The binder covers a mostly helical surface of the 5'-deoxynucleotidase HDDC2 from Sauria, where aromatic and aliphatic side chains lie among acidic ones. All structures and binding outcomes described here are computed predictions, with no experimental measurement behind them.

Target sequence: MYRMAMMALVTEDKGLNKDRCIRLALVHDMAECIVGDIAPADNIPKEEKHRREETAMQQLTQLLSEDLGKEIYELWDEYENQSTAEAKFVKQLDQCEMILQAYEYEELENTPGRLQDFFDSTAGKFVHPEILQLVSLINTERKKRIAATSHPPS

Starting minibinder sequence: GSMISIRDEVIEALAEYLKKNPGASLDELREAARRRLFEIVEKVGPKDIKTYRRAFSAYRLLENPESYEEIVALARQQ

Predicted complex (target, then binder):
């Protein structure tokens, strides 16, 4: 699912290049799937993990035309370096999407509040006004669900 | 090496469930797989976002009839 890219599509911030945000989100999602199959949770040195990610991206882009491969690699590199306002915005979307997924997981498993660590980990990471608004809505709905699942004495 | 994949974790969970519940329905097996994926996510926490997202992707993949039937068949061989 391309939910992060869809979230980028609806931004009203005219200071951001919307098409760039969407492309960054799509390439990030694709690369994360490929790298996730190689070295997801290992205690791999950060230097080795980066090298594996770069190798995977080089191999993938070699399957494409020269111009397209260059564009895809540059988008991946831009996100990895957090070098632009667009990349920084997409990173915040990524974090927001993570807590949205955590809330959805809690709802599907009927375990309100059990994934609080994910929400705590985002402290101080949201600054964009549109993303702050989305995060506020997620937190409000989640607090209602946590309160609603209290079990009264029978 | 000896790394356990999300897919292997799901197969193991289904195999364990089938040993205790040989007549389990496909819906019961799906729920057992979802429960194991949630346990993985809760244990690894936000420090391992990639495992978290892979677990959620596996949850979505398990809704695919073709993938689900194959994974169940592999679990029965355990």
């Amino acid at each position: 699912m391309y939910r992060m890219a869809m979230m980028a599509l609806v931004t009203e911030d005219k200071g951001l290049n919307k098409d760039r945000c969407i492309r960054l989100a799509l390439v990030h999602d694709m690369a994360e799937c490929i790298v996730g199959d190689i070295a997801p949770a290992d205690n791999i040195p950060k230097e080795e993990k980066h090298r594996r990610e770069e190798t995977a991206m080089q191999q993938l882009t070699q399957l494409l035309s020269e111009d397209l491969g260059k564009e895809i690699y540059e988008l991946w590199d831009e996100y990895e370096n957090q070098s632009t306002a667009e990349a920084k915005f997409v990173k915040q979307l990524d974090q927001c999407e993570m807590i949205l997924q955590a809330y959805e997981y809690e709802e599907l498993e009927n375990t309100p509040g059990r994934l609080q660590d994910f929400f705590d980990s985002t402290a101080g990471k949201f600054v964009h006004p549109e993303i702050l608004q989305l995060v506020s809505l997620i937190n409000t709905e989640r607090k209602k669900r946590i309160a609603a699942t209290s079990h009264p004495p029978s | 090496g000896s790394m356990i994949s999300i897919r292997d974790e799901v197969i193991e969970a289904l195999a364990e469930y089938l040993k205790k519940n040989p007549g389990a329905s496909l819906d019961e097996l799906r729920e057992a797989a979802r429960r194991r994926l949630f346990e993985i996510v809760e244990k690894v926490g936000p420090k391992d976002i990639k495992t978290y997202r892979r677990a959620f992707s596996a949850y979505r993949l398990l809704e695919n009839p073709e993938s689900y039937e194959e994974i169940v068949a592999l679990a029965r061989q355990q």

Each variant makes substitutions in the template, the best binder so far, and is compared with it.

## Variant 1: F38N+G45M

The model suggests that F38N+G45M leaves affinity far lower. In the template, Phe38 on helix 2 lies against target Tyr105, Glu109, Thr111, Arg114 and Leu115, while loop residue Gly45 grazes target Phe118. The variant has no reliable bound structure, perhaps because asparagine cannot cover this patch or methionine crowds the loop.

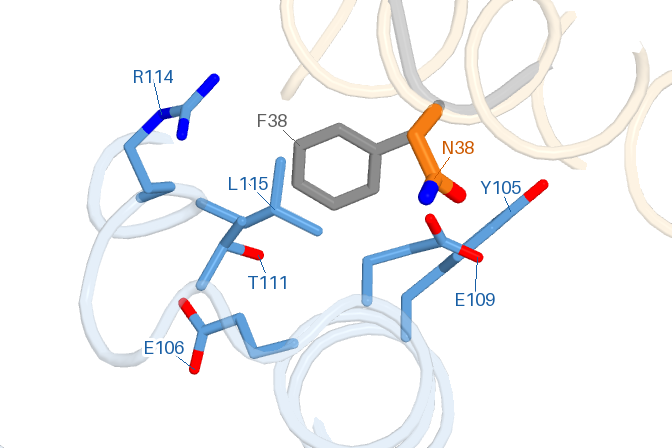
F38N overlaid on the template's pose near target Tyr105 and Leu115, with the old side chain gray, the new one orange and target residues blue. Only one of the repeated predictions is pictured each time, with dashes for its possible hydrogen bonds; the discussion ignores those that don't recur across predictions.

## Variant 2: R34H+F38Q

Predicted binding by R34H+F38Q trails the template badly. Binder Arg34 normally forms a salt bridge with target Glu109 and a hydrogen bond to the backbone of target Leu108. With both this arginine and the Phe38 ring replaced, the binder's placement becomes uncertain.

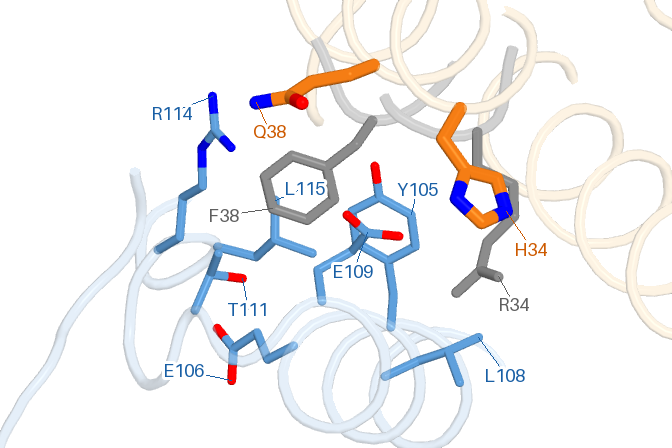
R34H+F38Q near target Tyr105, Leu108 and Glu109.

## Variant 3: K50N+Y52F

When you put K50N+Y52F into the binder, computed affinity holds. Asn50 gives up a salt bridge to target Glu53 but escapes the like charge of target Lys49. Phe52 loses tyrosine's hydrogen bonds to the target backbone at Met98 and Ala102 yet keeps its packing, suggesting that the ring matters more than the hydroxyl. The template stays.

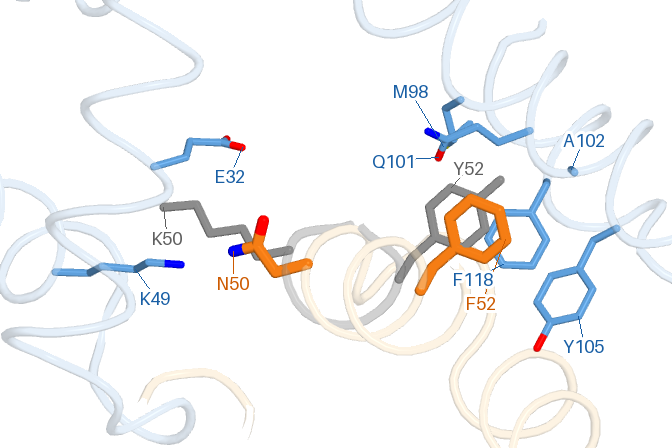
K50N+Y52F near target Lys49, Met98 and Ala102.

## Variant 4: R34N+F38E

For R34N+F38E, the computed call is strongly unfavorable. No dependable complex emerges. Asparagine lacks the charge that pairs binder Arg34 with target Glu109, and Glu38 would bring an acid close to that same glutamate, plausibly adding repulsion to lost packing.

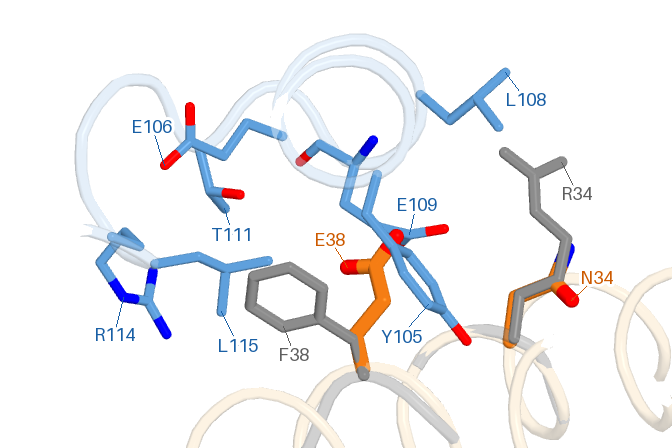
R34N+F38E overlaid on the template's pose near target Glu109 and Leu115.

## Variant 5: V41A+Y52F

Consider V41A+Y52F, which is predicted to improve binding. Binder Val41 touches target Tyr105, Leu115 and Phe118, whereas alanine reaches only Tyr105. Binder Phe52 sheds the hydroxyl's hydrogen bonds and trades contact with target Met98 for Tyr105, which also gains hydrogen bonds to the binder backbone at Leu37 and Phe38.

The smaller side chains may let Tyr105 settle more snugly against helix 2, outweighing a few contacts lost elsewhere. Both substitutions enter the template.

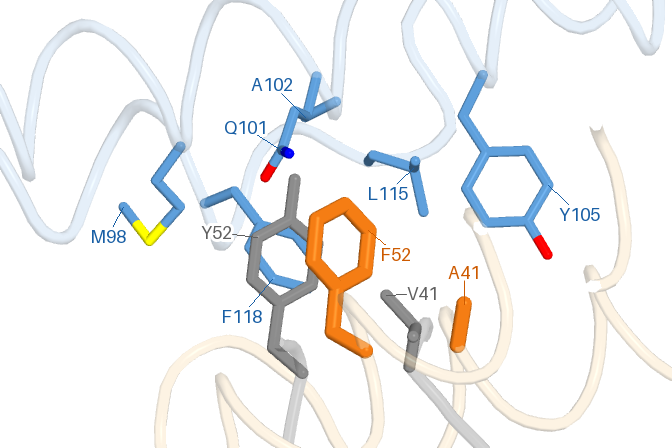
V41A+Y52F near target Tyr105, Leu115 and Phe118.

## Variant 6: R34H+Y59R

The model suggests that R34H+Y59R raises affinity. Binder Arg34 by now only brushes target Glu109, and histidine is similarly peripheral. On helix 3, Arg59 replaces tyrosine's hydrogen bonds to the target with a salt bridge to Glu109, while still resting on Tyr105 and Leu108. Arginine's long stem and charged tip seem suited to this mixed surface. The pair is carried forward.

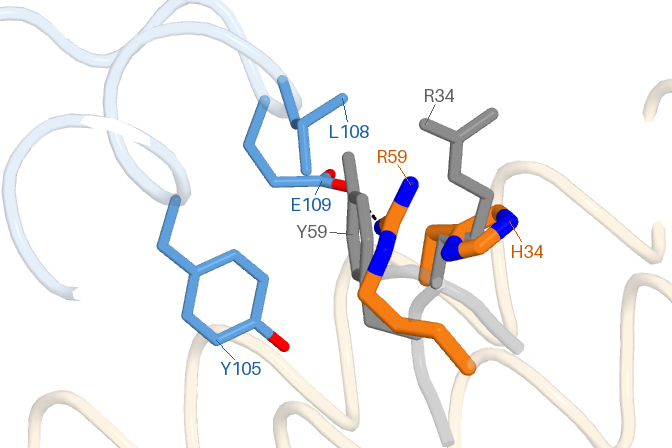
R34H+Y59R near target Tyr105, Leu108 and Glu109.

## Variant 7: P46H+A55F

Modelled binding by P46H+A55F falls far short of the template's. Binder Pro46 sits against target Asp117, Phe118 and Ser121, and binder Ala55 just reaches target Tyr105. The variant cannot be placed reliably. Histidine may disturb the loop, or phenylalanine may find too little room.

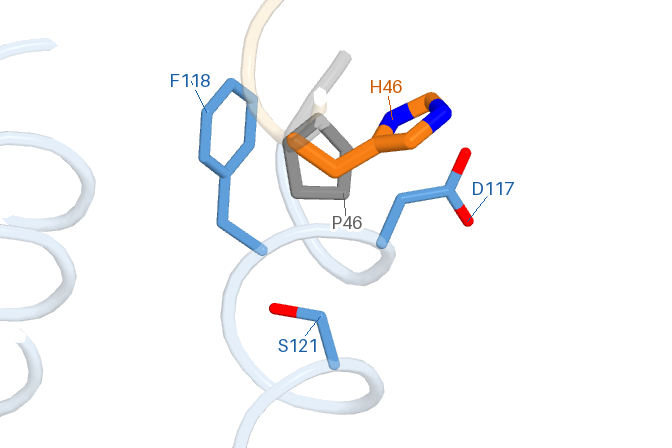
P46H overlaid on the template's pose near target Asp117, Phe118 and Ser121.

## Variant 8: K19R+E31R

When you introduce K19R+E31R, predicted affinity stays about level. Neither binder position makes lasting contact with the target before or after, which probably explains why even a charge reversal matters little. The template is unchanged.

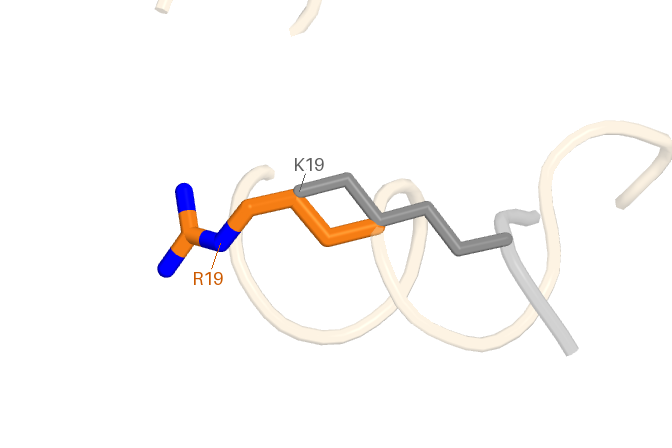
K19R, with no target residue close enough to draw.

## Variant 9: F38E+R53L

The prediction for F38E+R53L is strongly unfavorable. Template Arg53 forms salt bridges with target Asp94 and Glu97, which leucine cannot do, and Glu38 puts a charge where a ring packs. Two likely anchors go together, and no convincing bound structure remains.

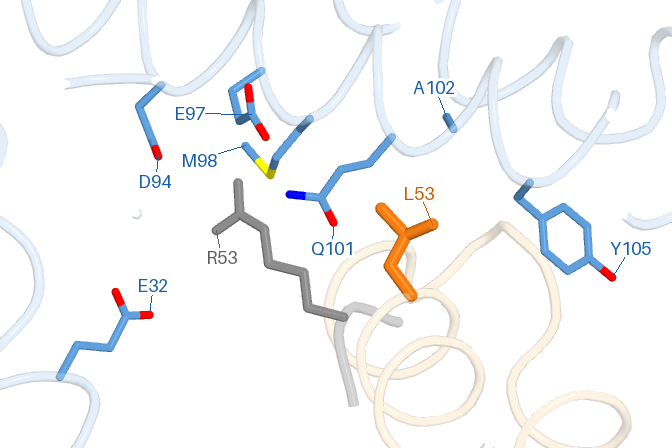
R53L near target Asp94, Glu97 and Gln101.

## Variant 10: P46Y+F56D

Consider P46Y+F56D, which greatly worsens computed binding. Tyr46 keeps proline's target partners. Asp56 hydrogen-bonds to target Gln101 and still touches Tyr105, but lacks phenylalanine's packing against target Gln101 and Leu108. The binder's backbone hydrogen bonds to Tyr105 also vanish. An acid may be costly on this partly nonpolar surface, though the loop change could contribute.

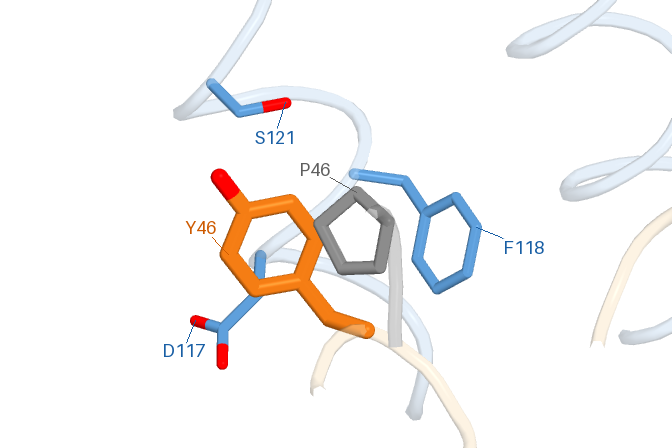
P46Y near target Asp117, Phe118 and Ser121.

## Variant 11: K19R+E42K

The model suggests that K19R+E42K leaves affinity higher. Binder Arg19 has no steady target contact. Lys42 still lies against target Leu115, but turns a salt bridge with target Arg114 into a pairing of like charges, so the local contacts do not explain the gain. Subtle repacking may help, as binder Arg53, Phe56 and Arg59 now lean on target Gln101, Glu104 and Glu109, respectively, although Phe56 leaves target Leu108. This becomes the template.

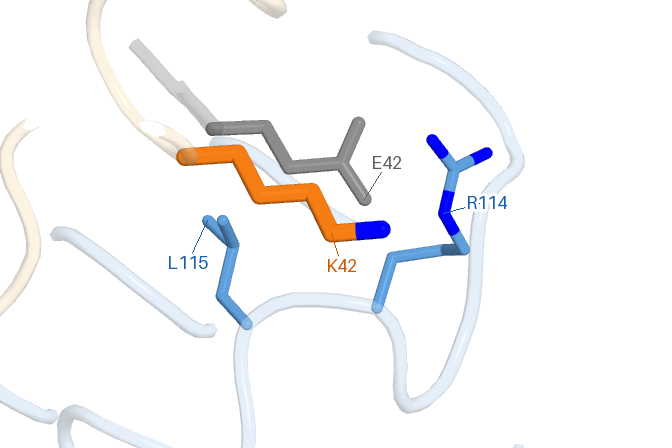
E42K near target Arg114 and Leu115.

## Variant 12: L37A+K42E

Predicted binding by L37A+K42E lags far behind the template. The variant has no trustworthy placement. Because earlier templates tolerate Glu42, suspicion falls on L37A. Binder Leu37 bonds to target Tyr105 through its backbone, which alanine also has, so its side chain may serve to hold helix 2 in position.

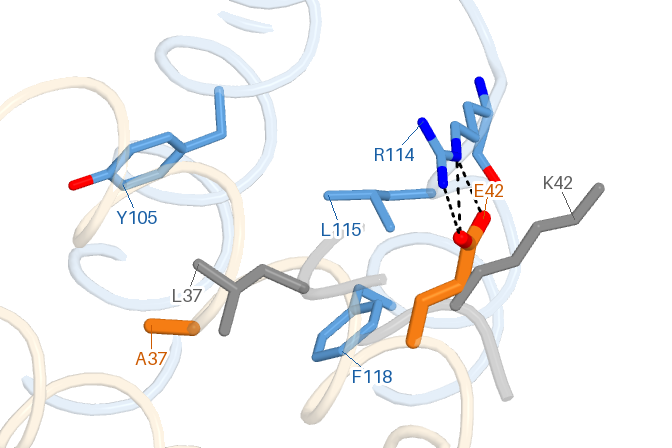
L37A+K42E near target Tyr105, Arg114 and Leu115.

## Variant 13: P46V+R53W

When you put P46V+R53W into the binder, expected affinity falls steeply. Tryptophan cannot reproduce the salt bridge from binder Arg53 to target Asp94 and may fit poorly beside target Gln101, while valine removes proline's constraint on the loop. The bound arrangement is too uncertain to separate these effects.

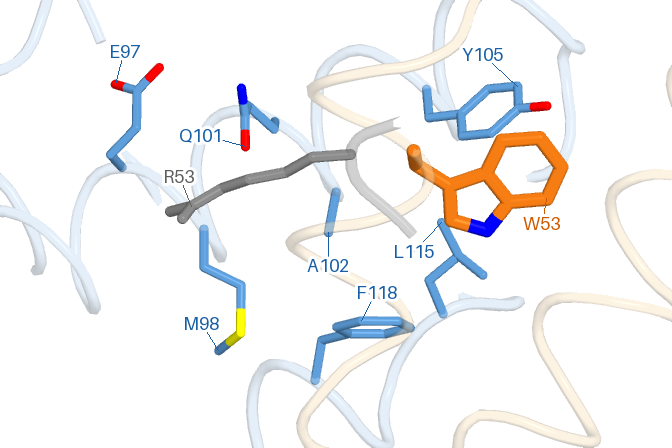
R53W overlaid on the template's pose near target Glu97, Met98 and Gln101.

## Variant 14: I49T+K50H

For I49T+K50H, the computed call is neutral. Thr49 retains isoleucine's contact with target Met98. His50 rests on target Cys33, replacing lysine's packing and hydrogen bond at target Glu32. Both binder positions appear tolerant, but the template stays.

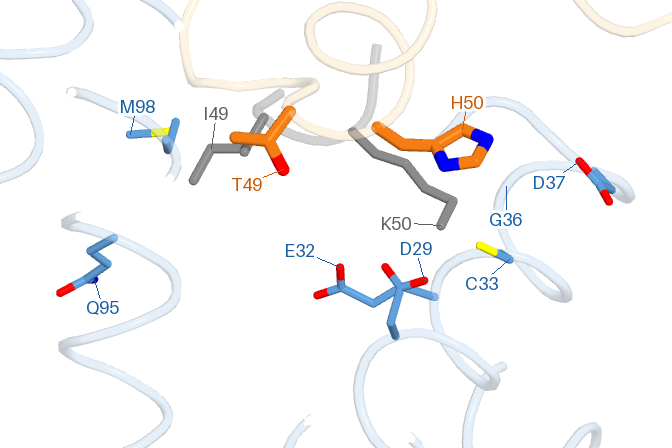
I49T+K50H near target Glu32, Cys33 and Met98.

## Variant 15: P46Q+F52Y

Consider P46Q+F52Y, which sharply weakens predicted binding. Template Pro46 and Phe52 both touch target Phe118, and the variant finds no reliable fit. The starting design accommodates Tyr52, so losing proline is the likelier cause, although the hydroxyl might suit the repacked interface less well.

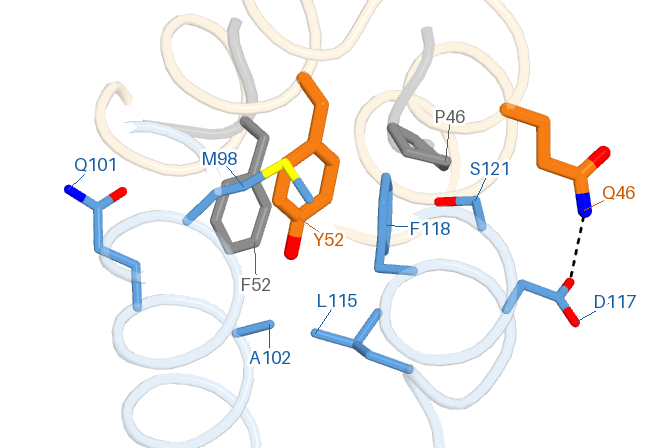
P46Q+F52Y near target Ala102, Phe118 and Ser121.

## Variant 16: D48F+R53S

The model suggests that D48F+R53S leaves affinity much lower. Binder Asp48 only skims target Pro40, whereas binder Arg53 bonds to target Asp94 and Gln101. No dependable complex is predicted, plausibly because serine lacks arginine's reach and charge, though Phe48 may also disturb the loop.

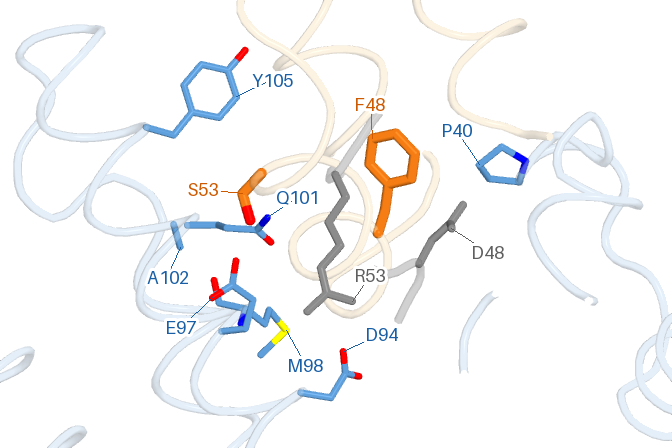
D48F+R53S overlaid on the template's pose near target Pro40, Asp94 and Gln101.

## The resulting design

The best design is variant 11, which carries K19R+R34H+V41A+E42K+Y52F+Y59R and is predicted to bind far better than the start.

Final sequence: GSMISIRDEVIEALAEYLRKNPGASLDELREAAHRRLFEIAKKVGPKDIKTFRRAFSARRLLENPESYEEIVALARQQ

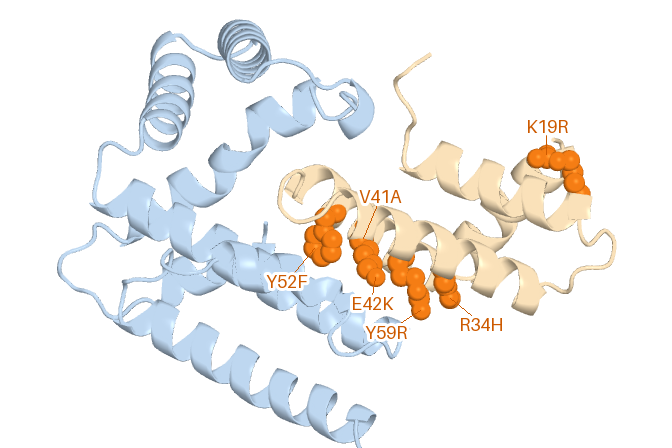
The final complex, with the target pale blue, the binder pale orange and side chains that differ from the start as orange spheres.

The predictions favor a binder that surrounds target Tyr105 with aromatic rings at positions 38, 52 and 56, a small alanine at 41, and backbone hydrogen bonds from Leu37 and Phe38. Around this core, they favor binder Pro46 against target Phe118, and arginines at 53 and 59 to pair with target Asp94 and Glu109. Binder positions 49 and 50 allow some variety, and position 42 needs no salt bridge.

The changes to avoid are polar residues at binder position 38, uncharged ones at 53, an acid at 56, a shortened Leu37 and replacement of Pro46. Because every substitution comes paired with another, these warnings are firmest at 38, 46 and 53, where predicted binding drops steeply across several different pairings.